Biochemist: The target is a dienelactone hydrolase domain-containing protein from an unclassified Devosia: MTEQLEIVLPPDGSGPGVLVIHPWWGCNQTVLDFGRRLAERGFVVGLADAFEGNVATERDTAQGLLERYWQSAPALLADNVRTLAAHAAVTGGVSGLGFSFGGFQLLQLQEELPLRRVVTYYADREVRLKVPVLGHFAETDPFADDQDGMIRKLEAAGAPSTAIVYPHTTHWFAEADRPEYDAAAAEAAFERSVAFLRAD

The starting antibody Fv, with heavy (HC) and light (LC) chains each numbered sequentially, is: VH: EVKLVESGGGLVKPGGSLKLSCAASGFIFEVYQMSWVRQTADKRLEWVASINFDNREKYSGSVKGRFTISRDIARNILYLQMSSLRSEDTAMYYCARSRYYEPAAEHWGQGTLVTVSS VL: DVVVTQTPLSLPVSLGDQASISCRSSEVFKDSYRNLFLEWYLQKPGQSPKLLIYKVSDRLPGVPDRFSGSGSGTDFTLKISRVEAEDLGVYYCFDRYFKNRKFGGGTKLEIK

Here is the predicted structure of the unmutated complex.
Amino acid sequence: MTEQLEIVLPPDGSGPGVLVIHPWWGCNQTVLDFGRRLAERGFVVGLADAFEGNVATERDTAQGLLERYWQSAPALLADNVRTLAAHAAVTGGVSGLGFSFGGFQLLQLQEELPLRRVVTYYADREVRLKVPVLGHFAETDPFADDQDGMIRKLEAAGAPSTAIVYPHTTHWFAEADRPEYDAAAAEAAFERSVAFLRAD
Amino acid sequence: EVKLVESGGGLVKPGGSLKLSCAASGFIFEVYQMSWVRQTADKRLEWVASINFDNREKYSGSVKGRFTISRDIARNILYLQMSSLRSEDTAMYYCARSRYYEPAAEHWGQGTLVTVSS
Amino acid sequence: DVVVTQTPLSLPVSLGDQASISCRSSEVFKDSYRNLFLEWYLQKPGQSPKLLIYKVSDRLPGVPDRFSGSGSGTDFTLKISRVEAEDLGVYYCFDRYFKNRKFGGGTKLEIK
């Protein structure tokens, strides 16, 4: 097994694994910084890159990346889960955390692979939940297909699964490079994610 | 080249059923939102149903419970199964394609005519 | 339910005239995404509808710059600075912000 997946170690050198999966903007500096923050909280963080280092700042470009990498992304991301799970620094199971496209992919991966927990940011997908899921949702999300349905599914699953809706936010509210960024909501979501990912 | 070709229209009696198809080519079918839009004789356009890249279906209130949208990703075909047809369902039915996060309908088929008449 | 109102329903013009078509959506939203989901389509006789403008004001490649879209919130306008024969047909606005999925009633642009 190669170490092609970028992995950020916590200060203590080992800990539970978390695969972070980027939105359709690609694995950009915001995602890299998010992963570093997460590793500082004690996680061995894998930074998935389904787009071969390509990033987008405009929606047309992002749609093109999605089209180019759609067919390959599921298999690559599944391999990233296995690579992280096999890493010597990982002392527990592997969880996932994903934004938009990344959350969409994780919702399918958790049905197919033994992930421990999943955190999603503004993502919905018609799947069966096999693991605890924490969903972070924007109050107004014109990009969501069935956010209400996803929230109901998380509520029906019951603790530890849960859904949080952030007032006065829209899609991409947790991404610091976006005009949609809401610092208070993003910080609250980050702390909830850390607590959720730590829980047994 | 993006191409959408509808078929399966025809004359059907009220209460009957009909299945429309839209053959798609020139793009990766599953990463788009696909929709059915109909045009009645008075030239009004009505969105009928959409199916997203994750197979999540949405319906207008006028057809919910009677119509089913579906797709075959491997064959690049969009379907509309219509049941309990009414005279007000008489229309030209268009297949349309939209982007994942910017769902403007950039491409439309030529349409297939459904006539519901006794 | 959202109501999308288009005026006028019929717009007779002479070639070379400016044309202006109004679209009003009954729902008001104050967020940065509202304008991403208002579109204009043209249906020429015997053809299917074709996208002209998306995101209120963005022309699809190949659409002449005599077409311009504007507006925000609830009120949107399509203007044609100098009508040409190829511009004749029925124009539709479409509001698909959030859960909206409604076309306007159409505006027939025709020769006087």
């Amino acid at each position: 097994m190669t170490e092609q997946l970028e992995i950020v170690l916590p200060p203590d050198g080992s800990g539970p694994g978390v695969l972070v999966i980027h939105p359709w903007w690609g694995c950009n500096q915001t995602v890299l910084d998010f992963g570093r923050r997460l590793a500082e909280r004690g996680f061995v963080v894998g930074l998935a890159d389904a787009f071969e280092g390509n990033v987008a700042t405009e929606r047309d470009t992002a749609q093109g990346l999605l089209e180019r990498y759609w067919q390959s992304a599921p298999a690559l991301l599944a391999d990233n889960v296995r690579t992280l799970a096999a890493h010597a620094a990982v002392t527990g199971g592997v969880s996932g955390l994903g934004f938009s496209f990344g959350g969409f992919q994780l919702l399918q991966l958790q049905e197919e692979l033994p992930l421990r927990r999943v955190v999603t940011y503004y993502a919905d997908r018609e799947v069966r939940l096999k693991v605890p899921v924490l969903g972070h949702f924007a109050e107004t999300d014109p990009f969501a297909d069935d956010q209400d349905g996803m929230i109901r599914k998380l509520e029906a699953a019951g603790a530890p699964s849960t859904a949080i809706v952030y007032p006065h936010t829209t899609h991409w509210f947790a991404e610091a490079d976006r005009p949609e960024y809401d610092a208070a909501a993003a910080e609250a979501a980050f702390e909830r994610s850390v607590a959720f990912l730590r829980a047994d | 080249e993006v191409k959408l070709v509808e078929s399966g229209g025809g004359l059907v009696k009220p209460g009957g059923s009909l299945k429309l198809s839209c053959a798609a080519s020139g793009f990766i079918f599953e990463v788009y939102q696909m929709s059915w839009v109909r045009q009645t004789a008075d030239k009004r356009l009505e969105w009928v149903a959409s199916i997203n890249f994750d197979n999540r279906e949405k319906y207008s209130g006028s057809v919910k419970g009677r119509f089913t949208i579906s797709r075959d990703i491997a064959r690049n075909i969009l379907y509309l199964q219509m049941s309990s047809l009414r005279s007000e369902d008489t229309a030209m039915y268009y297949c349309a394609r939209s982007r994942y996060y910017e769902p403007a309908a950039e491409h439309w088929g030529q349409g297939t005519l459904v006539t519901v008449s006794s | 339910d959202v109501v999308v109102t288009q005026t006028p329903l019929s717009l007779p013009v002479s070639l070379g005239d400016q044309a202006s078509i109004s679209c009003r959506s009954s729902e008001v939203f104050k967020d940065s995404y509202r304008n991403l989901f208002l579109e204009w389509y043209l249906q020429k006789p015997g053809q299917s509808p074709k996208l002209l403008i998306y995101k209120v004001s963005d022309r699809l490649p190949g659409v002449p710059d005599r077409f311009s879209g504007s507006g925000s919130g609830t009120d949107f306008t399509l203007k044609i600075s100098r009508v040409e024969a190829e511009d004749l047909g029925v124009y539709y606005c479409f509001d698909r912000y959030f859960k909206n999925r409604k076309f306007g009633g159409g505006t027939k642009l025709e020769i006087k």

Structural biologist: Every structure and effect on binding here comes from a model's assessment of predicted interfaces, not from measurement.

Biochemist: What happens with histidine in place of HC Phe53 and phenylalanine in place of HC Tyr101?

Structural biologist: The pair is computed to be favorable, and becomes the reference. In CDR-H2, His53 keeps the old ring's contacts with target Trp70 and Phe104. In CDR-H3, Phe101 still meets target Trp24 and Phe143, but loses His171 and, lacking a hydroxyl, the hydrogen bond to Ser100. Neither edit can be credited separately.

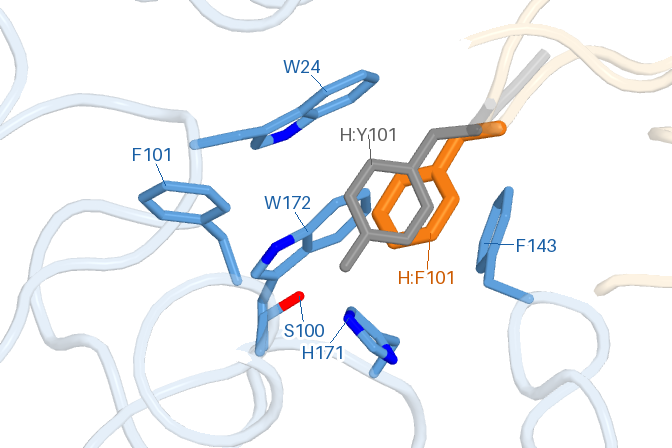
Phenylalanine (new, orange) in place of HC Tyr101 (old, gray), with target Trp24, Ser100 and Phe143 in blue. Only one of the repeated predictions is pictured each time, with dashes for its possible hydrogen bonds; the description keeps to bonds found in a majority of the models.

Biochemist: And leucine in place of HC Asp54, tyrosine in place of HC Phe101 and phenylalanine in place of LC Leu36?

Structural biologist: That scores far below the reference, with no reliably placed complex. Leu36, in CDR-L1, touches target Phe143 in the reference. Leucine cannot reproduce the salt bridge from CDR-H2's Asp54 to target Arg125, which may contribute.

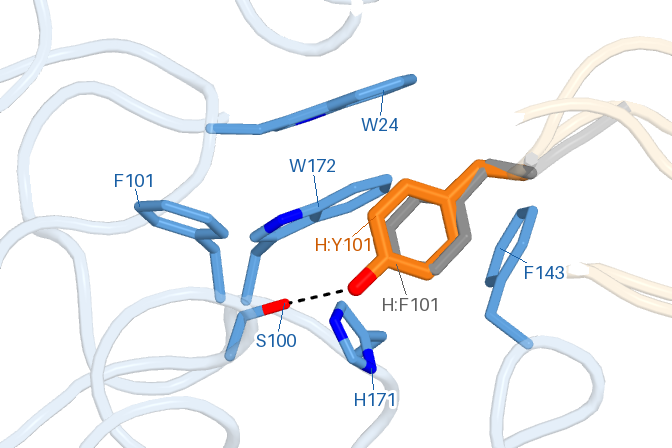
Tyrosine in place of HC Phe101, with target Trp24, Ser100 and Phe143.

Biochemist: Phenylalanine in place of HC Pro103?

Structural biologist: It is predicted to be neutral, so proline stays. Neither residue makes lasting contact with the target from this CDR-H3 position.

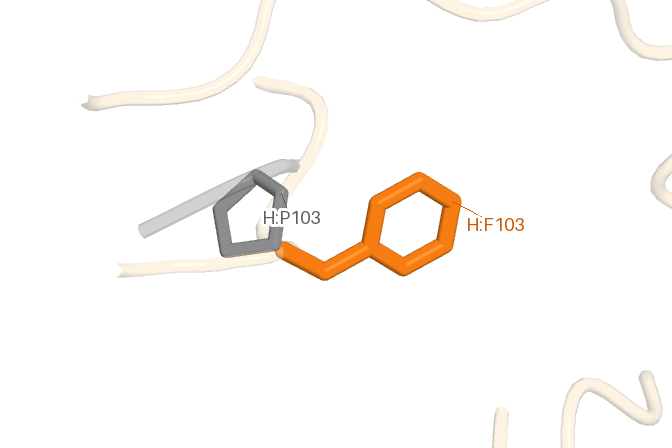
Phenylalanine in place of HC Pro103, with no target residue close enough to draw.

Biochemist: What about aspartate in place of HC Glu106, also in CDR-H3?

Structural biologist: It scores above the reference and is carried forward. Neither acid consistently touches the target, so contacts don't explain the gain.

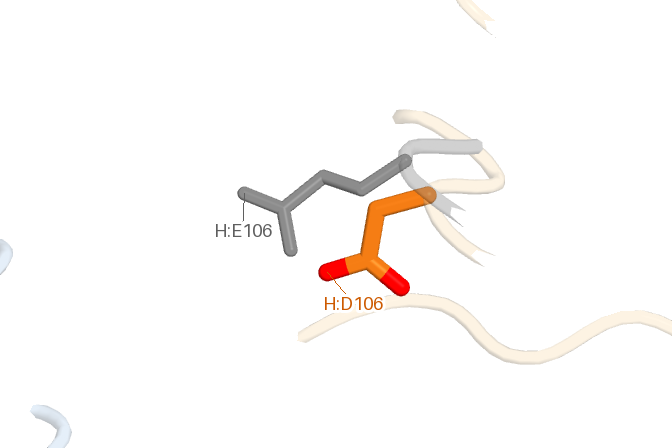
Aspartate in place of HC Glu106, with no target residue nearby.

Biochemist: Take isoleucine in place of HC Val31, glutamate in place of HC Asp54 and tyrosine in place of HC Lys58.

Structural biologist: Together they are computed to be strongly unfavorable, and the binding mode becomes uncertain. In the reference, Val31 of CDR-H1 rests against target Leu66 and Trp70, while Lys58 of CDR-H2 pairs with target Asp145. Larger side chains at 31 and 54 might fit poorly, and tyrosine lacks lysine's charge.

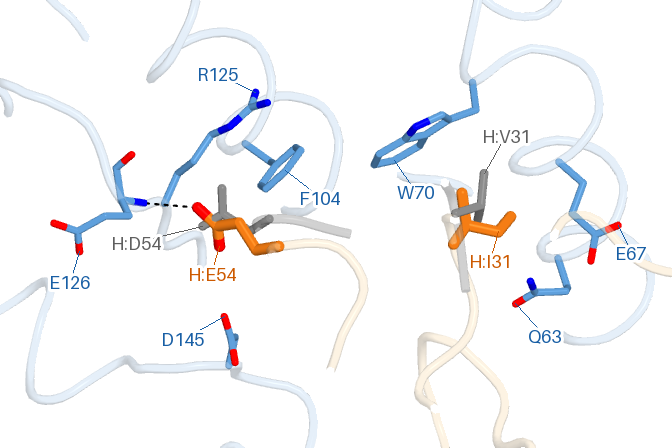
Glutamate in place of HC Asp54 and isoleucine in place of HC Val31, with target Trp70, Phe104 and Arg125.

Biochemist: How about asparagine in place of HC Asp54, tryptophan in place of HC Arg56 and tryptophan in place of LC Phe37?

Structural biologist: This variant falls far below the reference. Arg56, in CDR-H2, forms salt bridges with target Asp124, Glu126, Asp145 and Asp146. Tryptophan still touches that acidic patch but cannot balance its charge, and Asn54 gives up the bridge to target Arg125. Those losses probably outweigh CDR-L1's Trp37 reaching target Phe143 as well as Pro142.

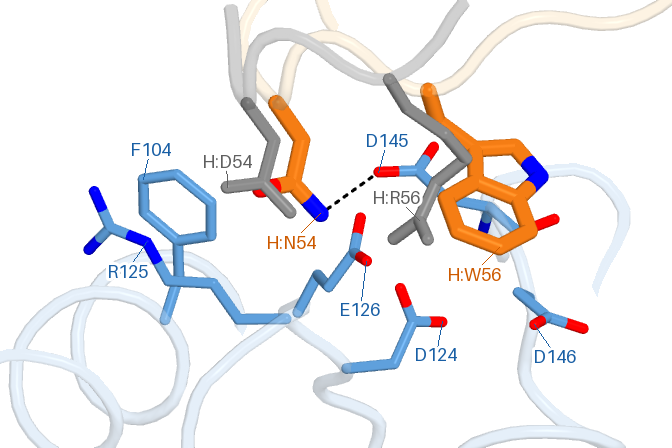
Tryptophan in place of HC Arg56 and asparagine in place of HC Asp54, with target Asp124, Arg125 and Asp145.

Biochemist: Isoleucine in place of HC Tyr100, with tyrosine in place of HC Phe101?

Structural biologist: The combination is predicted to be neutral and isn't kept. In CDR-H3, Ile100 retains target Leu66 but loses Trp70 and a backbone hydrogen bond to Gln63. Tyr101 bonds to target Ser100 while leaving His171 and Trp172. The gain and losses may cancel.

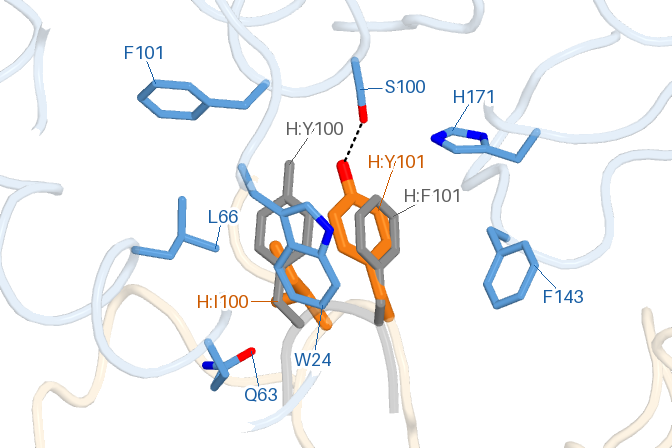
Tyrosine in place of HC Phe101 and isoleucine in place of HC Tyr100, with target Trp24, Leu66 and Ser100.

Biochemist: What does leucine in place of LC Asp31 do?

Structural biologist: It is computed to be unfavorable. Aspartate in this CDR-L1 position lies against target Thr140, which leucine only grazes, and LC Tyr97 and Phe98 lose contact with target Pro142. A small polar side chain may suit threonine better.

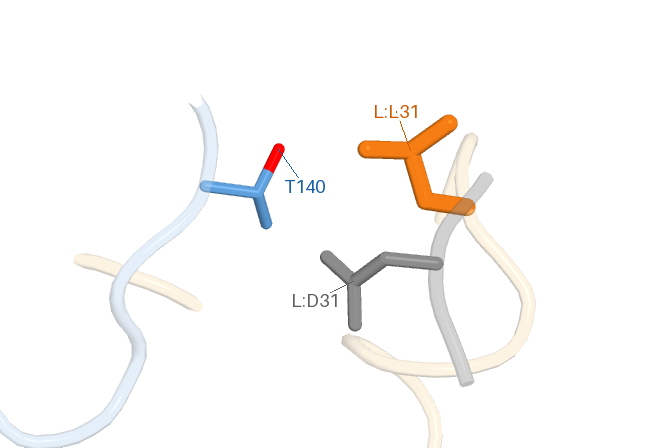
Leucine in place of LC Asp31, with target Thr140.

Biochemist: And phenylalanine in place of HC Asp54?

Structural biologist: The edit is predicted to be severely deleterious, leaving no dependable model of the complex. Aspartate pairs with target Arg125 and accepts a hydrogen bond from the Glu126 backbone. A bulky nonpolar ring can do neither, which plausibly explains the drop.

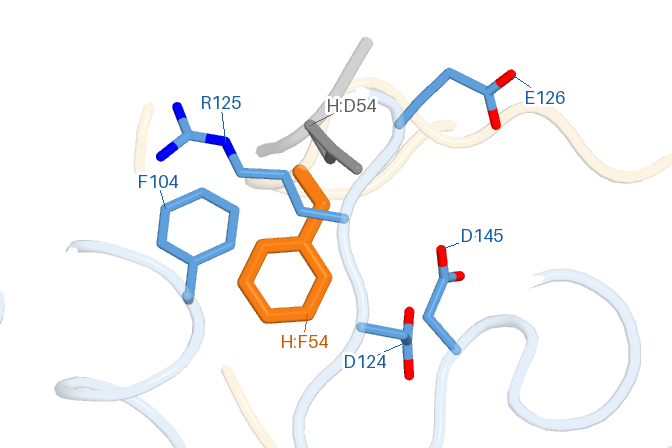
Phenylalanine in place of HC Asp54, with target Phe104, Arg125 and Glu126.

Biochemist: Consider isoleucine in place of HC Lys58, valine in place of HC Phe101 and lysine in place of HC Glu102.

Structural biologist: They score far below the reference, and the antibody's placement is unresolved. Isoleucine cannot form a salt bridge with target Asp145, and valine is probably too small to span target Trp24, Phe143, His171 and Trp172. Glu102, in CDR-H3, has no persistent contact to lose.

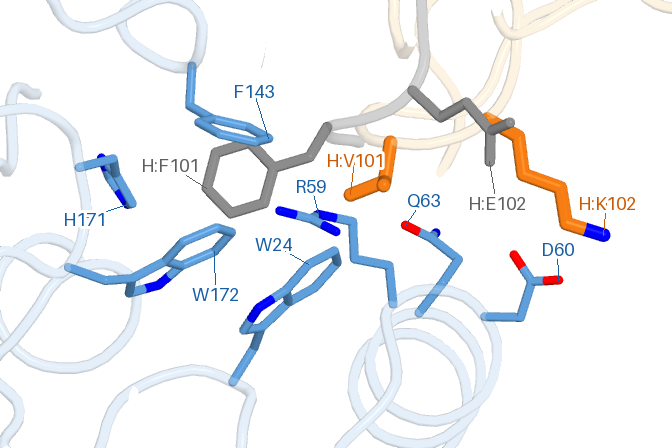
Valine in place of HC Phe101 and lysine in place of HC Glu102, with target Trp24, Arg59 and Phe143.

Biochemist: What of serine in place of HC Arg56, arginine in place of HC Tyr100 and glutamine in place of LC Tyr33?

Structural biologist: The set is computed to be highly unfavorable, with no trustworthy arrangement. It removes Arg56's charge and the rings of Tyr100 and Tyr33. In the reference, the latter, in CDR-L1, covers target Pro142, Phe143 and Thr170 and hydrogen-bonds to Glu180. Any of these losses could matter.

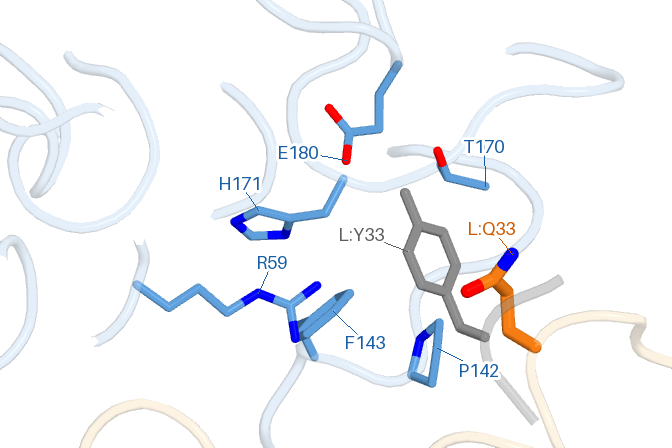
Glutamine in place of LC Tyr33, overlaid on the reference complex, with target Pro142, Phe143, Thr170 and Glu180.

Biochemist: Leucine in place of HC Ile28?

Structural biologist: That is predicted to be beneficial, and becomes the reference. From CDR-H1, isoleucine touches only target Glu67, whereas leucine also reaches Trp70 and Gln71. Branching farther from the backbone apparently lets it cover more of this helix.

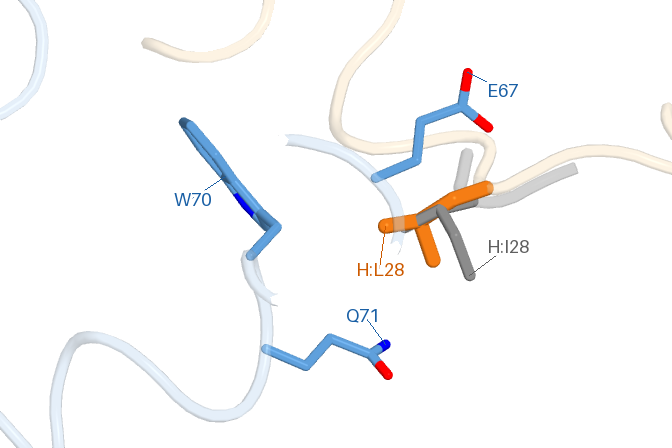
Leucine in place of HC Ile28, with target Glu67, Trp70 and Gln71.

Biochemist: How does glutamate in place of HC Asp54 fare with isoleucine in place of HC Tyr100?

Structural biologist: It scores far below the reference. Glu54 keeps the charge yet loses the salt bridge to target Arg125 and sits near acidic Asp124 and Asp145, suggesting that length matters. Ile100 hardly reaches the target, and HC Leu28 loses target Trp70 and Gln71. Other isoleucine evidence is neutral, so I suspect glutamate.

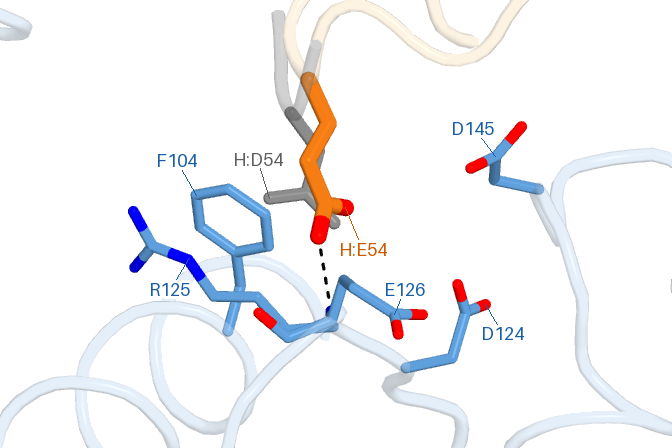
Glutamate in place of HC Asp54, with target Asp124, Arg125 and Asp145.

Biochemist: Leucine in place of HC Tyr32, and isoleucine in place of HC Arg56?

Structural biologist: The pair is predicted to be strongly deleterious. Leu32, in CDR-H1, loses tyrosine's hydrogen bond to target Glu67. Ile56 touches only target Asp146, without arginine's salt bridges, and HC Lys58 loses its bridge too. Hydrocarbon seems a poor match for these acidic surfaces.

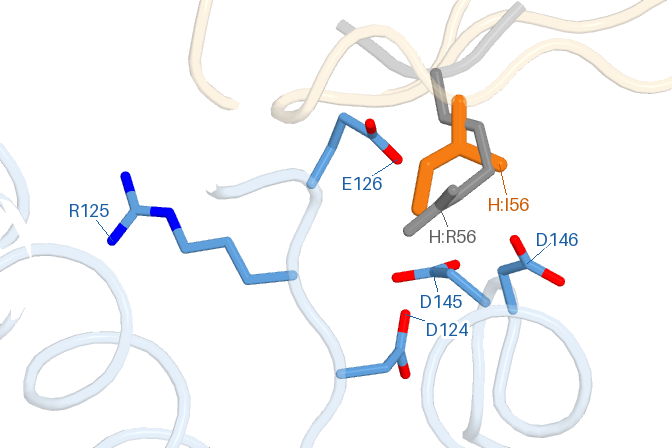
Isoleucine in place of HC Arg56, with target Asp124, Glu126, Asp145 and Asp146.

Biochemist: What about aspartate in place of HC Asn52, tyrosine in place of HC Phe101 and serine in place of LC Asp31?

Structural biologist: These are computed to be favorable, and all are carried forward. Tyr101 keeps the ring's contacts and adds hydrogen bonds to target Ser100 and the backbone of the target's own Phe101. Ser31 gains one to target Thr140. Those may outweigh Asp52, in CDR-H2, trading a hydrogen bond with target Asp145 for like-charge proximity.

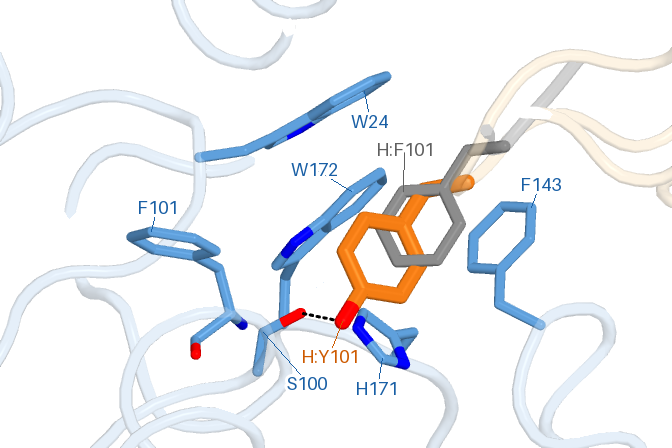
Tyrosine in place of HC Phe101, with target Trp24, Ser100, Phe101 and Phe143.

Biochemist: And isoleucine in place of HC Tyr100, tyrosine in place of LC Leu60 and lysine in place of LC Phe98?

Structural biologist: This variant scores above the reference and replaces it. Ile100 keeps target Trp70 but loses Trp24, Leu66 and Gln63, while HC Tyr101 picks up Leu66. The LC positions, 60 in CDR-L2 and 98 in CDR-L3, make no sustained contact before or after. The contacts offer no clear explanation.

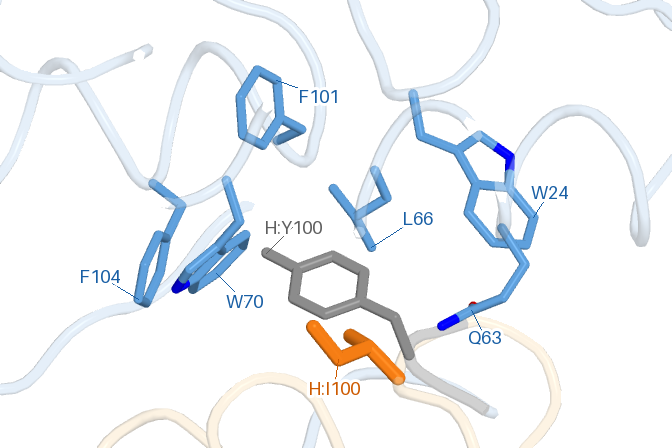
Isoleucine in place of HC Tyr100, with target Trp24, Gln63, Leu66 and Trp70.

Biochemist: Histidine in place of HC Tyr101?

Structural biologist: It is predicted to be severely deleterious. Histidine keeps target Trp24, Phe143 and the bond to Ser100, but loses Leu66 and the bond to the target's Phe101 backbone. Since phenylalanine is tolerated without a hydroxyl, the smaller, more polar ring may simply fill this pocket poorly.

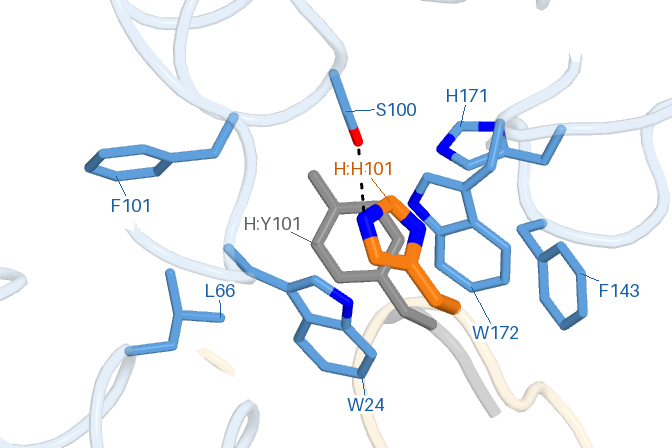
Histidine in place of HC Tyr101, with target Trp24, Leu66, Ser100 and Phe143.

Biochemist: Which design is best overall?

Structural biologist: The one that adds HC Ile100, LC Tyr60 and LC Lys98. It scores far above the start, with a confidently predicted interface: VH: EVKLVESGGGLVKPGGSLKLSCAASGFLFEVYQMSWVRQTADKRLEWVASIDHDNREKYSGSVKGRFTISRDIARNILYLQMSSLRSEDTAMYYCARSRIYEPAADHWGQGTLVTVSS VL: DVVVTQTPLSLPVSLGDQASISCRSSEVFKSSYRNLFLEWYLQKPGQSPKLLIYKVSDRYPGVPDRFSGSGSGTDFTLKISRVEAEDLGVYYCFDRYKKNRKFGGGTKLEIK

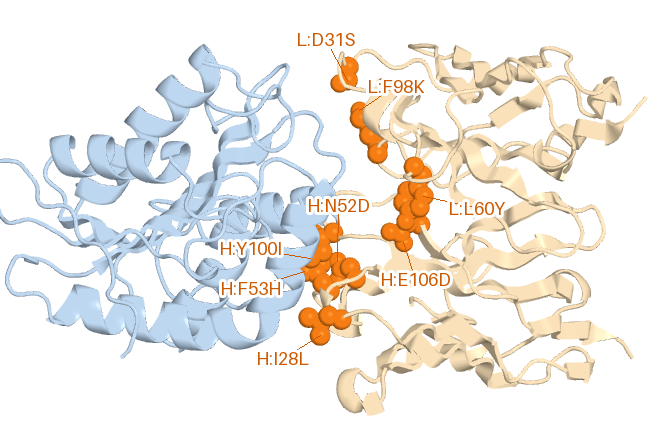
The final complex, target pale blue and binder pale orange, with side chains that differ from the start as orange spheres.

Biochemist: So what does this target want from a binder?

Structural biologist: The predictions favor a large aromatic at HC 101, between target Trp24 and Phe143, with tyrosine also bonding to Ser100. They favor short, acidic HC Asp54 against target Arg125, flanked by basic HC Arg56 and Lys58 facing the surrounding acids, though those two are only changed alongside other edits.

Along the target's Trp70 helix, the best design uses nonpolar HC Leu28, Val31 and Ile100, with HC Tyr32 bonding to Glu67 and HC Arg99 pairing with Asp60. By target Thr140 and Pro142, it uses small, polar LC Ser31 and aromatic LC Tyr33 and Phe37.

The predictions argue against lengthening or neutralizing HC Asp54, removing the neighboring positive charges, shrinking the ring at HC 101, or placing leucine at LC 31.